The binder covers a patch of strands and loops on a molybdopterin dinucleotide-binding domain-containing protein from Gemmatimonadaceae, a surface that mixes charged and hydrophobic side chains. All structures and binding outcomes here are computer predictions, not measurements.

Target: MSPLYKRPQSARPMRVAHFQATRLSDPERGPQVRINADEAKQRMLEDGELVIVEGPRRQQLATLLIDDTLKRGDVAVRDVAGVAPSEIVYILKPDLDAPPEVGRFV

Starting nanobody: DVQLVESGGGLVQPGGSLRLSCAASESIVSINAMAWYRQGPGEQRELVAVILRSGNTNYADSVKGRFTISRDNAKNMVYLLMSNLRPEDTAVYYCNRGPRGPWGQGTQVTVSS

Folding the sequences together gives this model.
């Protein structure tokens, strides 16, 4: 069984401010999250990186894009399952050194 | 920059299987996420499968239960075992460590109906 990714106690929540579907004009399709540069920096996340999105019901991998039109604390999601507008989520860097926990990726 | 070369594509009948290979020019042991992407004719590129350094995997819903990603850090290889292939799986498949470039040439998979 895949282990769960365990959220650090220090993780800072974010609010789903926008909920979108992939547009035909997007360069790629599938799960994506956008956050401003300050929020990305605080989480040691880089533009284009694959990140974990932990919502109230599941964890999911998504592509991170930096979008400075967003307010601090807000996240825009595209095609992320199990979340709704105004819900709280966590945007996390996958932990390379954590012991395996029960995961929800598969 | 790590050079990634995809291979193993080909023409296969529906229901068939293929194993794609991704050879890295440098060690991948420290790279957290290795992934396969694909781009079908006239379509946007999409993430297909991811394997983390921990061994955890994640798949696009369209391929769950049919595709298996694996990595062999000792050989600097990433694999995608594709089973029960469908015409909709026809695409150029790319190996990468994220959606950022540079992208390789990919390997063509064609599932004829």
């Amino acid at each position: 069984m895949s282990p769960l990714y365990k959220r650090p106690q220090s993780a800072r929540p974010m609010r789903v401010a926008h909920f979108q579907a992939t547009r035909l004009s997007d360069p790629e399709r599938g799960p994506q999250v956008r956050i401003n540069a300050d929020e990305a920096k605080q989480r040691m996340l880089e533009d284009g990186e694959l990140v974990i999105v932990e919502g109230p019901r599941r964890q999911q991998l998504a592509t991170l894009l930096i979008d400075d039109t967003l307010k601090r604390g807000d996240v825009a999601v595209r095609d992320v399952a199990g979340v709704a507008p105004s819900e709280i989520v966590y945007i996390l860097k996958p932990d390379l050194d954590a012991p395996p926990e029960v995961g929800r990726f598969v | 920059d790590v050079q990634l070369v995809e291979s193993g594509g080909g023409l296969v009948q529906p229901g068939g299987s293929l194993r794609l290979s991704c050879a890295a020019s440098e060690s991948i042991v420290s790279i957290n996420a290795m992934a396969w992407y694909r781009q079908g004719p006239g379509e946007q590129r999409e993430l297909v499968a991811v394997i983390l350094r921990s061994g955890n995997t994640n798949y696009a819903d369209s391929v769950k239960g049919r595709f298996t990603i694996s990595r062999d850090n000792a050989k600097n290889m990433v694999y995608l075992l594709m089973s029960n292939l469908r015409p909709e799986d026809t695409a150029v498949y790319y190996c990468n460590r994220g959606p950022r470039g540079p992208w390789g040439q990919g390997t063509q998979v064609t599932v004829s109906s």

Numbering is sequential along each chain, with no antibody scheme. Each round makes substitutions in the template, the best nanobody so far, and is judged against it.

Q: In round 1, are R53E and N56T predicted to favour binding or disfavour it?

A: They strongly disfavour it. In the template, these CDR2 residues rest against target L96 and F105, respectively. The variant has no reliable pose, so charge reversal at 53 is only a possible cause.

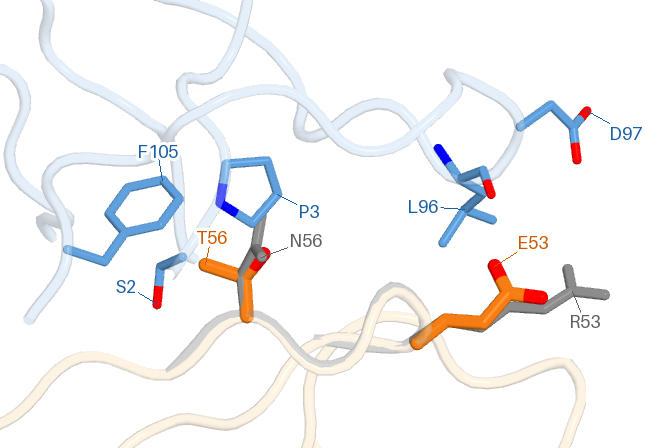
R53E and N56T overlaid on the template pose near target L96 and F105, with old side chains gray, new ones orange and target residues blue. Dashes in these pictures mark polar contacts in a single prediction; some don't hold up in repeat predictions, and the text doesn't count them.

Q: For round 2, state whether S30V, N56A and G98Y are predicted to be favourable or unfavourable for binding.

A: Unfavourable, with no dependable placement. Binder S30 has no steady contact, N56 meets target F105, and G98 in CDR3 grazes target L50. A tyrosine ring may not fit where glycine sits.

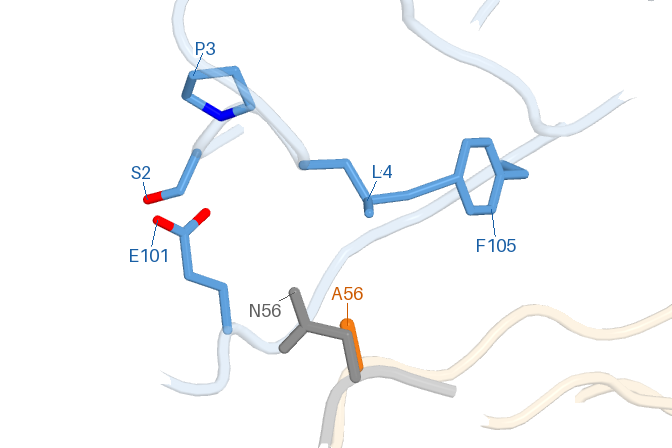
N56A near target L4 and F105.

Q: Statement for round 3: N32Y, V50I and Y59D would impair predicted recognition of the target. True?

A: True, and the pose becomes uncertain. Binder N32 in CDR1 leans on target L96, V50 in CDR2 lies against target L50 and L61, and Y59 makes no lasting contact. Larger side chains at 32 and 50 might disturb that fit.

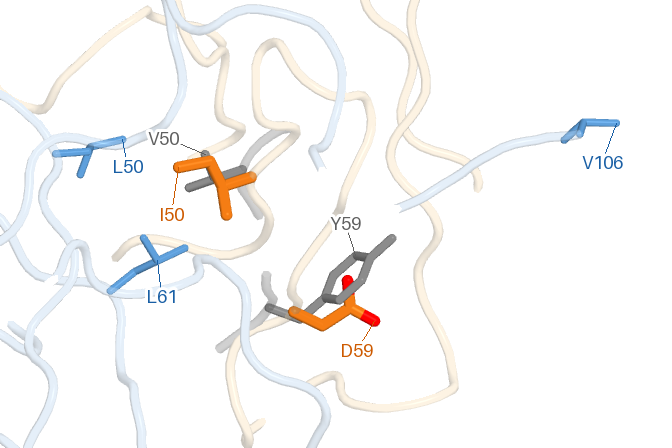
V50I and Y59D with target L50 and L61.

Q: In round 4, do A35D and R53K favour modelled binding or disfavour it?

A: They heavily disfavour it, and no clear pose emerges. Binder A35 skims target L50, so aspartate would put a charge beside a hydrophobic group. Lysine keeps the charge of R53, though perhaps not its fit against target L96.

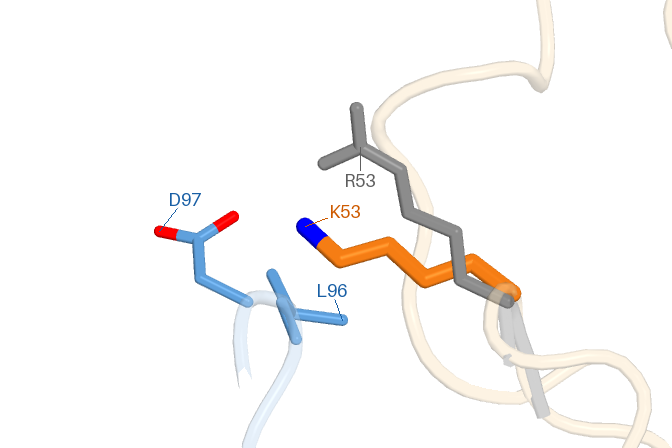
R53K overlaid on the template pose beside target L96 and D97.

Q: State the expected effect of T57I and R100D on binding in round 5.

A: Very unfavourable, without a credible pose. Binder T57 has no stable contact, but R100 in CDR3 hydrogen-bonds to the target's D47 backbone and lies against G48. Aspartate cannot donate that bond and may be repelled by this acidic stretch.

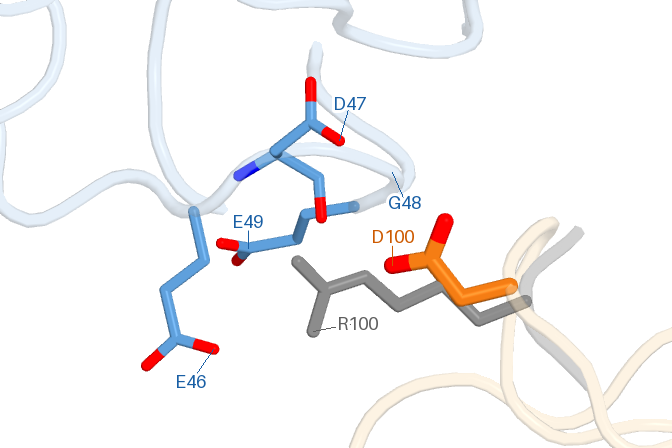
R100D overlaid on the template pose near target E46, D47, G48 and E49.

Q: Statement for round 6: A33T, N58E and P99S would impair predicted recognition. True?

A: Not true; it improves greatly, and this variant becomes the template. Binder P99 rests on target G48, L50 and T63, whereas S99 hydrogen-bonds to target E28 and pairs backbone to backbone with G48. Serine offers a hydroxyl and a backbone NH, both absent from proline. T33 settles against target L50, which alanine only brushes, and E58 keeps the contact with target L61.

Elsewhere, binder R45 gains a salt bridge to target E28, R100 gains one to target E46, and binder L47 meets target L50, while Q44 loses its bond to the target's L24 backbone. No single substitution can be credited.

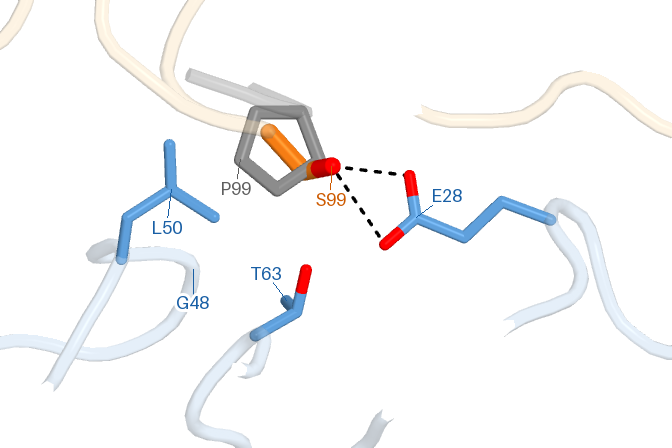
P99S with target E28, G48, L50 and T63.

Q: In round 7, do S99V and R100Y favour computed binding or disfavour it?

A: They sharply disfavour it, leaving the pose unresolved. Valine lacks the hydroxyl that reaches target E28, and tyrosine lacks the charge that pairs with target E46. Either loss could matter.

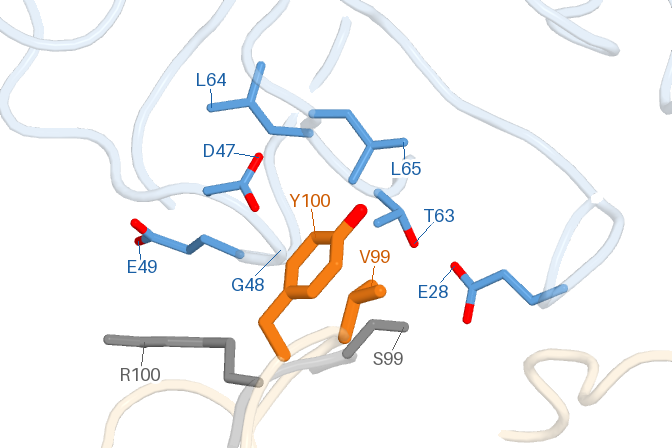
S99V and R100Y overlaid on the template pose near target E28, G48 and E49.

Q: For round 8, state whether V50T and L52E are expected to be favourable for binding.

A: Highly unfavourable, with no trustworthy pose. Binder V50 covers target L50 and L61, and L52 sits against target P94. Making both polar probably weakens this hydrophobic patch.

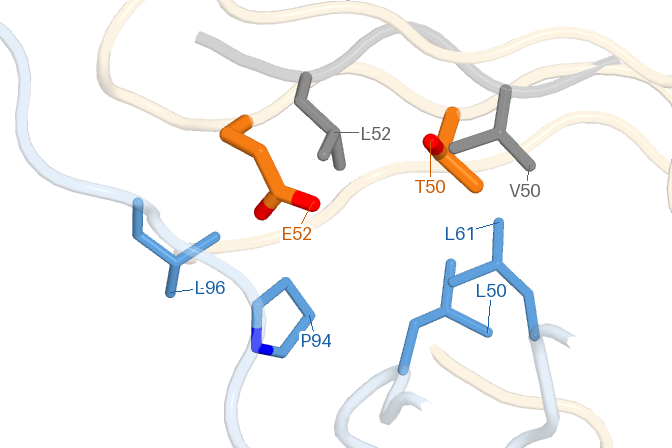
V50T and L52E with target L50, L61 and P94.

Q: Statement for round 9: S54G, G98T and R100L would impair modelled recognition. True?

A: True, severely, and the binder finds no convincing position. Its S54 has no steady partner, and G98 only skims target G48 and L50. Leucine at 100 cannot form the salt bridge to target E46, a plausible cause.

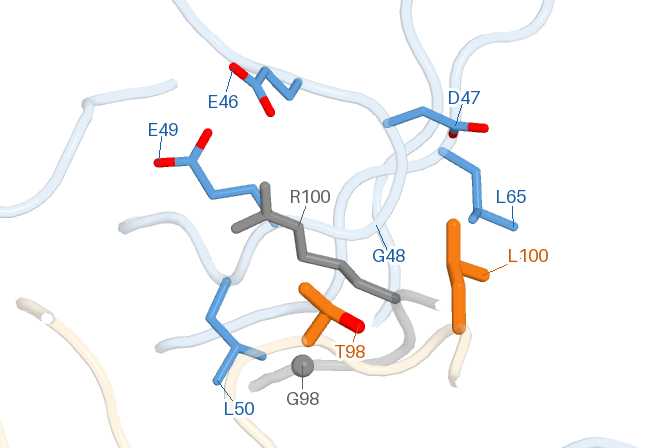
G98T and R100L near target E46, G48 and L50.

Q: In round 10, do N32I and V50M favour predicted binding or disfavour it?

A: They disfavour it. Binder N32 hydrogen-bonds to the target's P94 backbone and touches L96, while isoleucine merely rests on P94. M50 keeps target L61 but loses L50. These losses apparently outweigh binder Q44 regaining its bond to the target's L24 backbone.

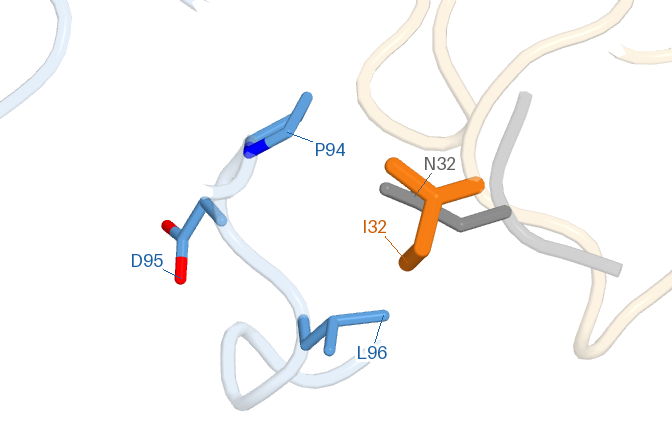
N32I beside target P94, D95 and L96.

Q: State the predicted effect of N56S and G101P on binding in round 11.

A: Favourable, and both enter the template. Binder N56 by now only grazes target L4, and neither S56 nor either residue at 101 makes a steady contact. The contacts do not explain the gain, though proline might stiffen CDR3.

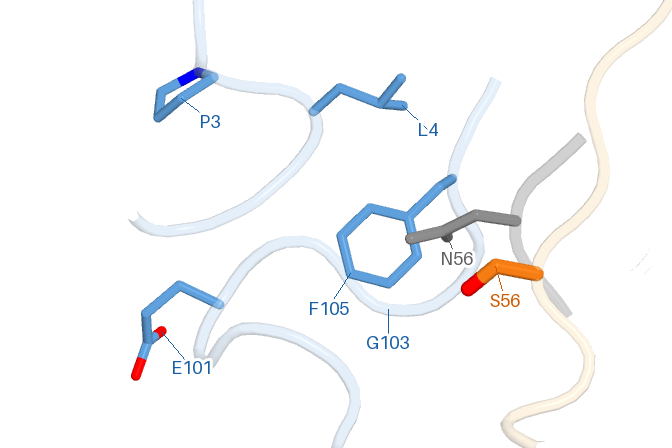
N56S near target P3, L4 and F105.

Q: Statement for round 12: T33I, S56N and E58L would impair expected recognition. True?

A: True, greatly. Binder I33 still meets target L50, L58 keeps L4 and L61, and N56 brushes target P100. Yet the pose shifts: binder V50 leaves target L50, S99 loses its backbone bond to target G48, and R100 no longer lies against target E46. More hydrophobic side chains may seat the binder differently without seating it better.

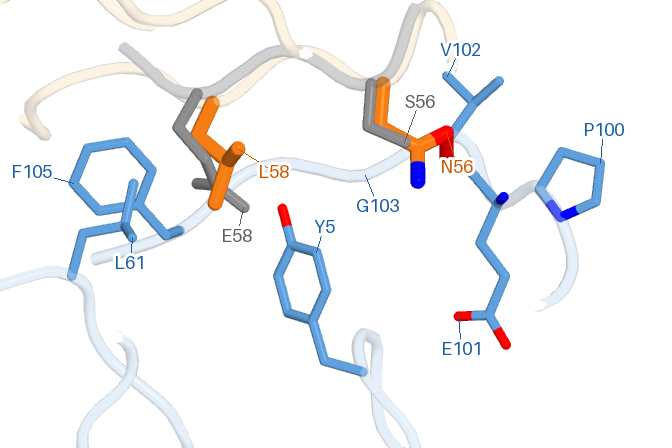
E58L and S56N near target L61, P100 and F105.

Q: In round 13, do T33R and A35L favour modelled binding or disfavour it?

A: They strongly disfavour it, with no firm pose. Binder T33 presses on target L50 and A35 lightly touches it, so the larger replacements probably crowd that leucine.

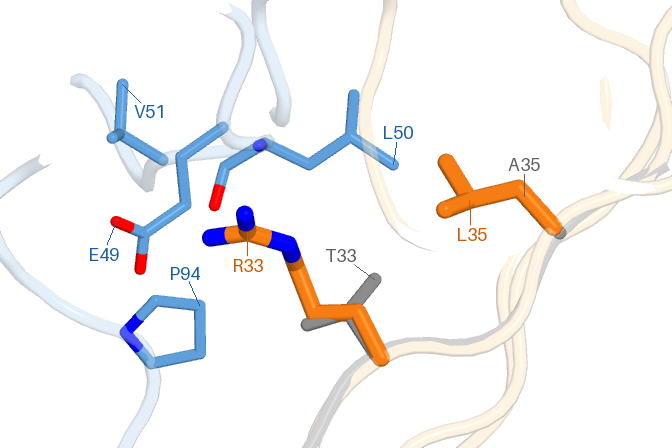
T33R and A35L overlaid on the template pose around target L50.

Q: For round 14, state how V50N, S99G and R100Q are predicted to affect binding.

A: Very unfavourably, and placement is uncertain. Together they remove the hydrophobic group facing target L50 and L61, the hydroxyl bonded to target E28 and the charge paired with target E46. Their effects cannot be separated.

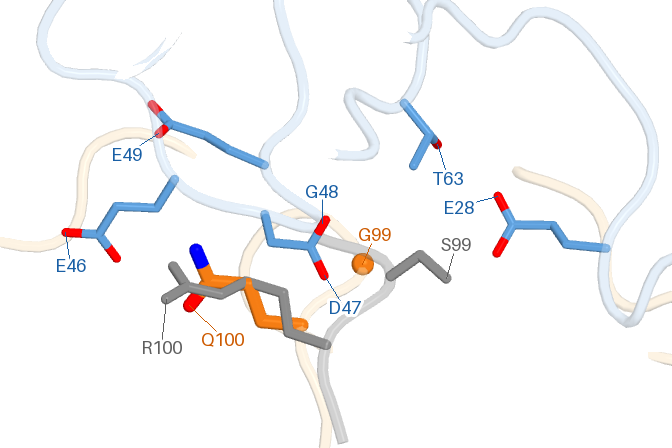
S99G and R100Q overlaid on the template pose near target E28, E46 and G48.

Q: Statement for round 15: G55I, S56F and S99G would impair computed recognition. True?

A: True, by a wide margin. Binder G99 loses serine's bonds to target E28 and G48, and the pose moves. Position 55 still has no steady contact. F56 and L52 reach target L4, N32 meets target D95, and G98 bonds to the target's L50 backbone. These gains seemingly cannot compensate, as binder T33 and L47 also leave target L50 and Q44 leaves target R29.

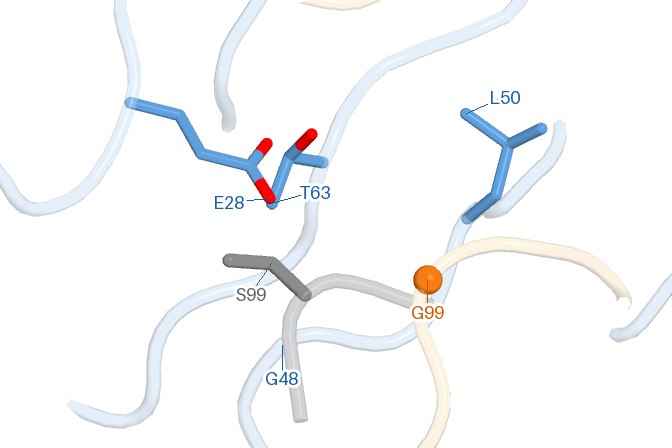
S99G with target E28, G48, L50 and T63.

Q: In round 16, do A35S and S99L favour predicted binding or disfavour it?

A: They heavily disfavour it. Binder S35 loses alanine's light touch on target L50, and L99 trades serine's hydrogen bonds for a glancing contact with target T63. In the shifted pose, binder R45 loses its links to target P27 and E28, and R100 no longer rests on target E46. S99 may help hold these contacts in register.

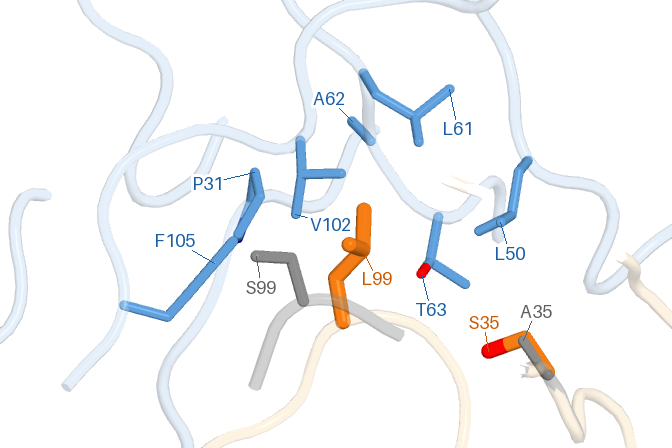
S99L and A35S near target L50, L61 and T63, with the old binder overlaid on the new pose.

The best design comes from round 11 and carries A33T, N56S, N58E, P99S and G101P. It is predicted to bind far better than the start, with moderate confidence in its interface.

Final nanobody: DVQLVESGGGLVQPGGSLRLSCAASESIVSINTMAWYRQGPGEQRELVAVILRSGSTEYADSVKGRFTISRDNAKNMVYLLMSNLRPEDTAVYYCNRGSRPPWGQGTQVTVSS

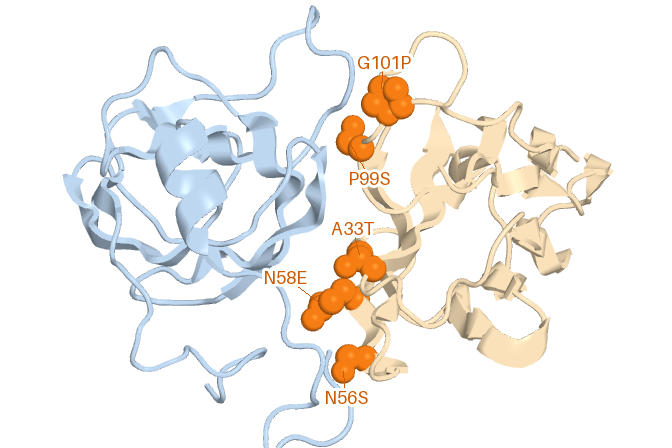
The final complex, with the target pale blue, the binder pale orange and side chains that differ from the start as orange spheres.

Every round combines substitutions, so preferences at single positions are inferences. The predictions favour serine at binder 99 for hydrogen bonds to target E28 and G48, and arginine at 100 for target E46. They favour compact T33 and V50, with L47, around target L50, along with L52 on target P94, N32 bonded to the P94 backbone, and E58 against target L4 and L61.

The binder's framework, untested here, carries the rest. E43 and E46 pair with target R29, Q44 and R45 hydrogen-bond to that loop's backbone, and R45 and Y37 engage target E28.

The predictions argue against losing the hydroxyl at binder 99 or the positive charge at 100, adding bulk at 33, 35, 50 or 98, and placing more polar groups at 35, 50 or 52.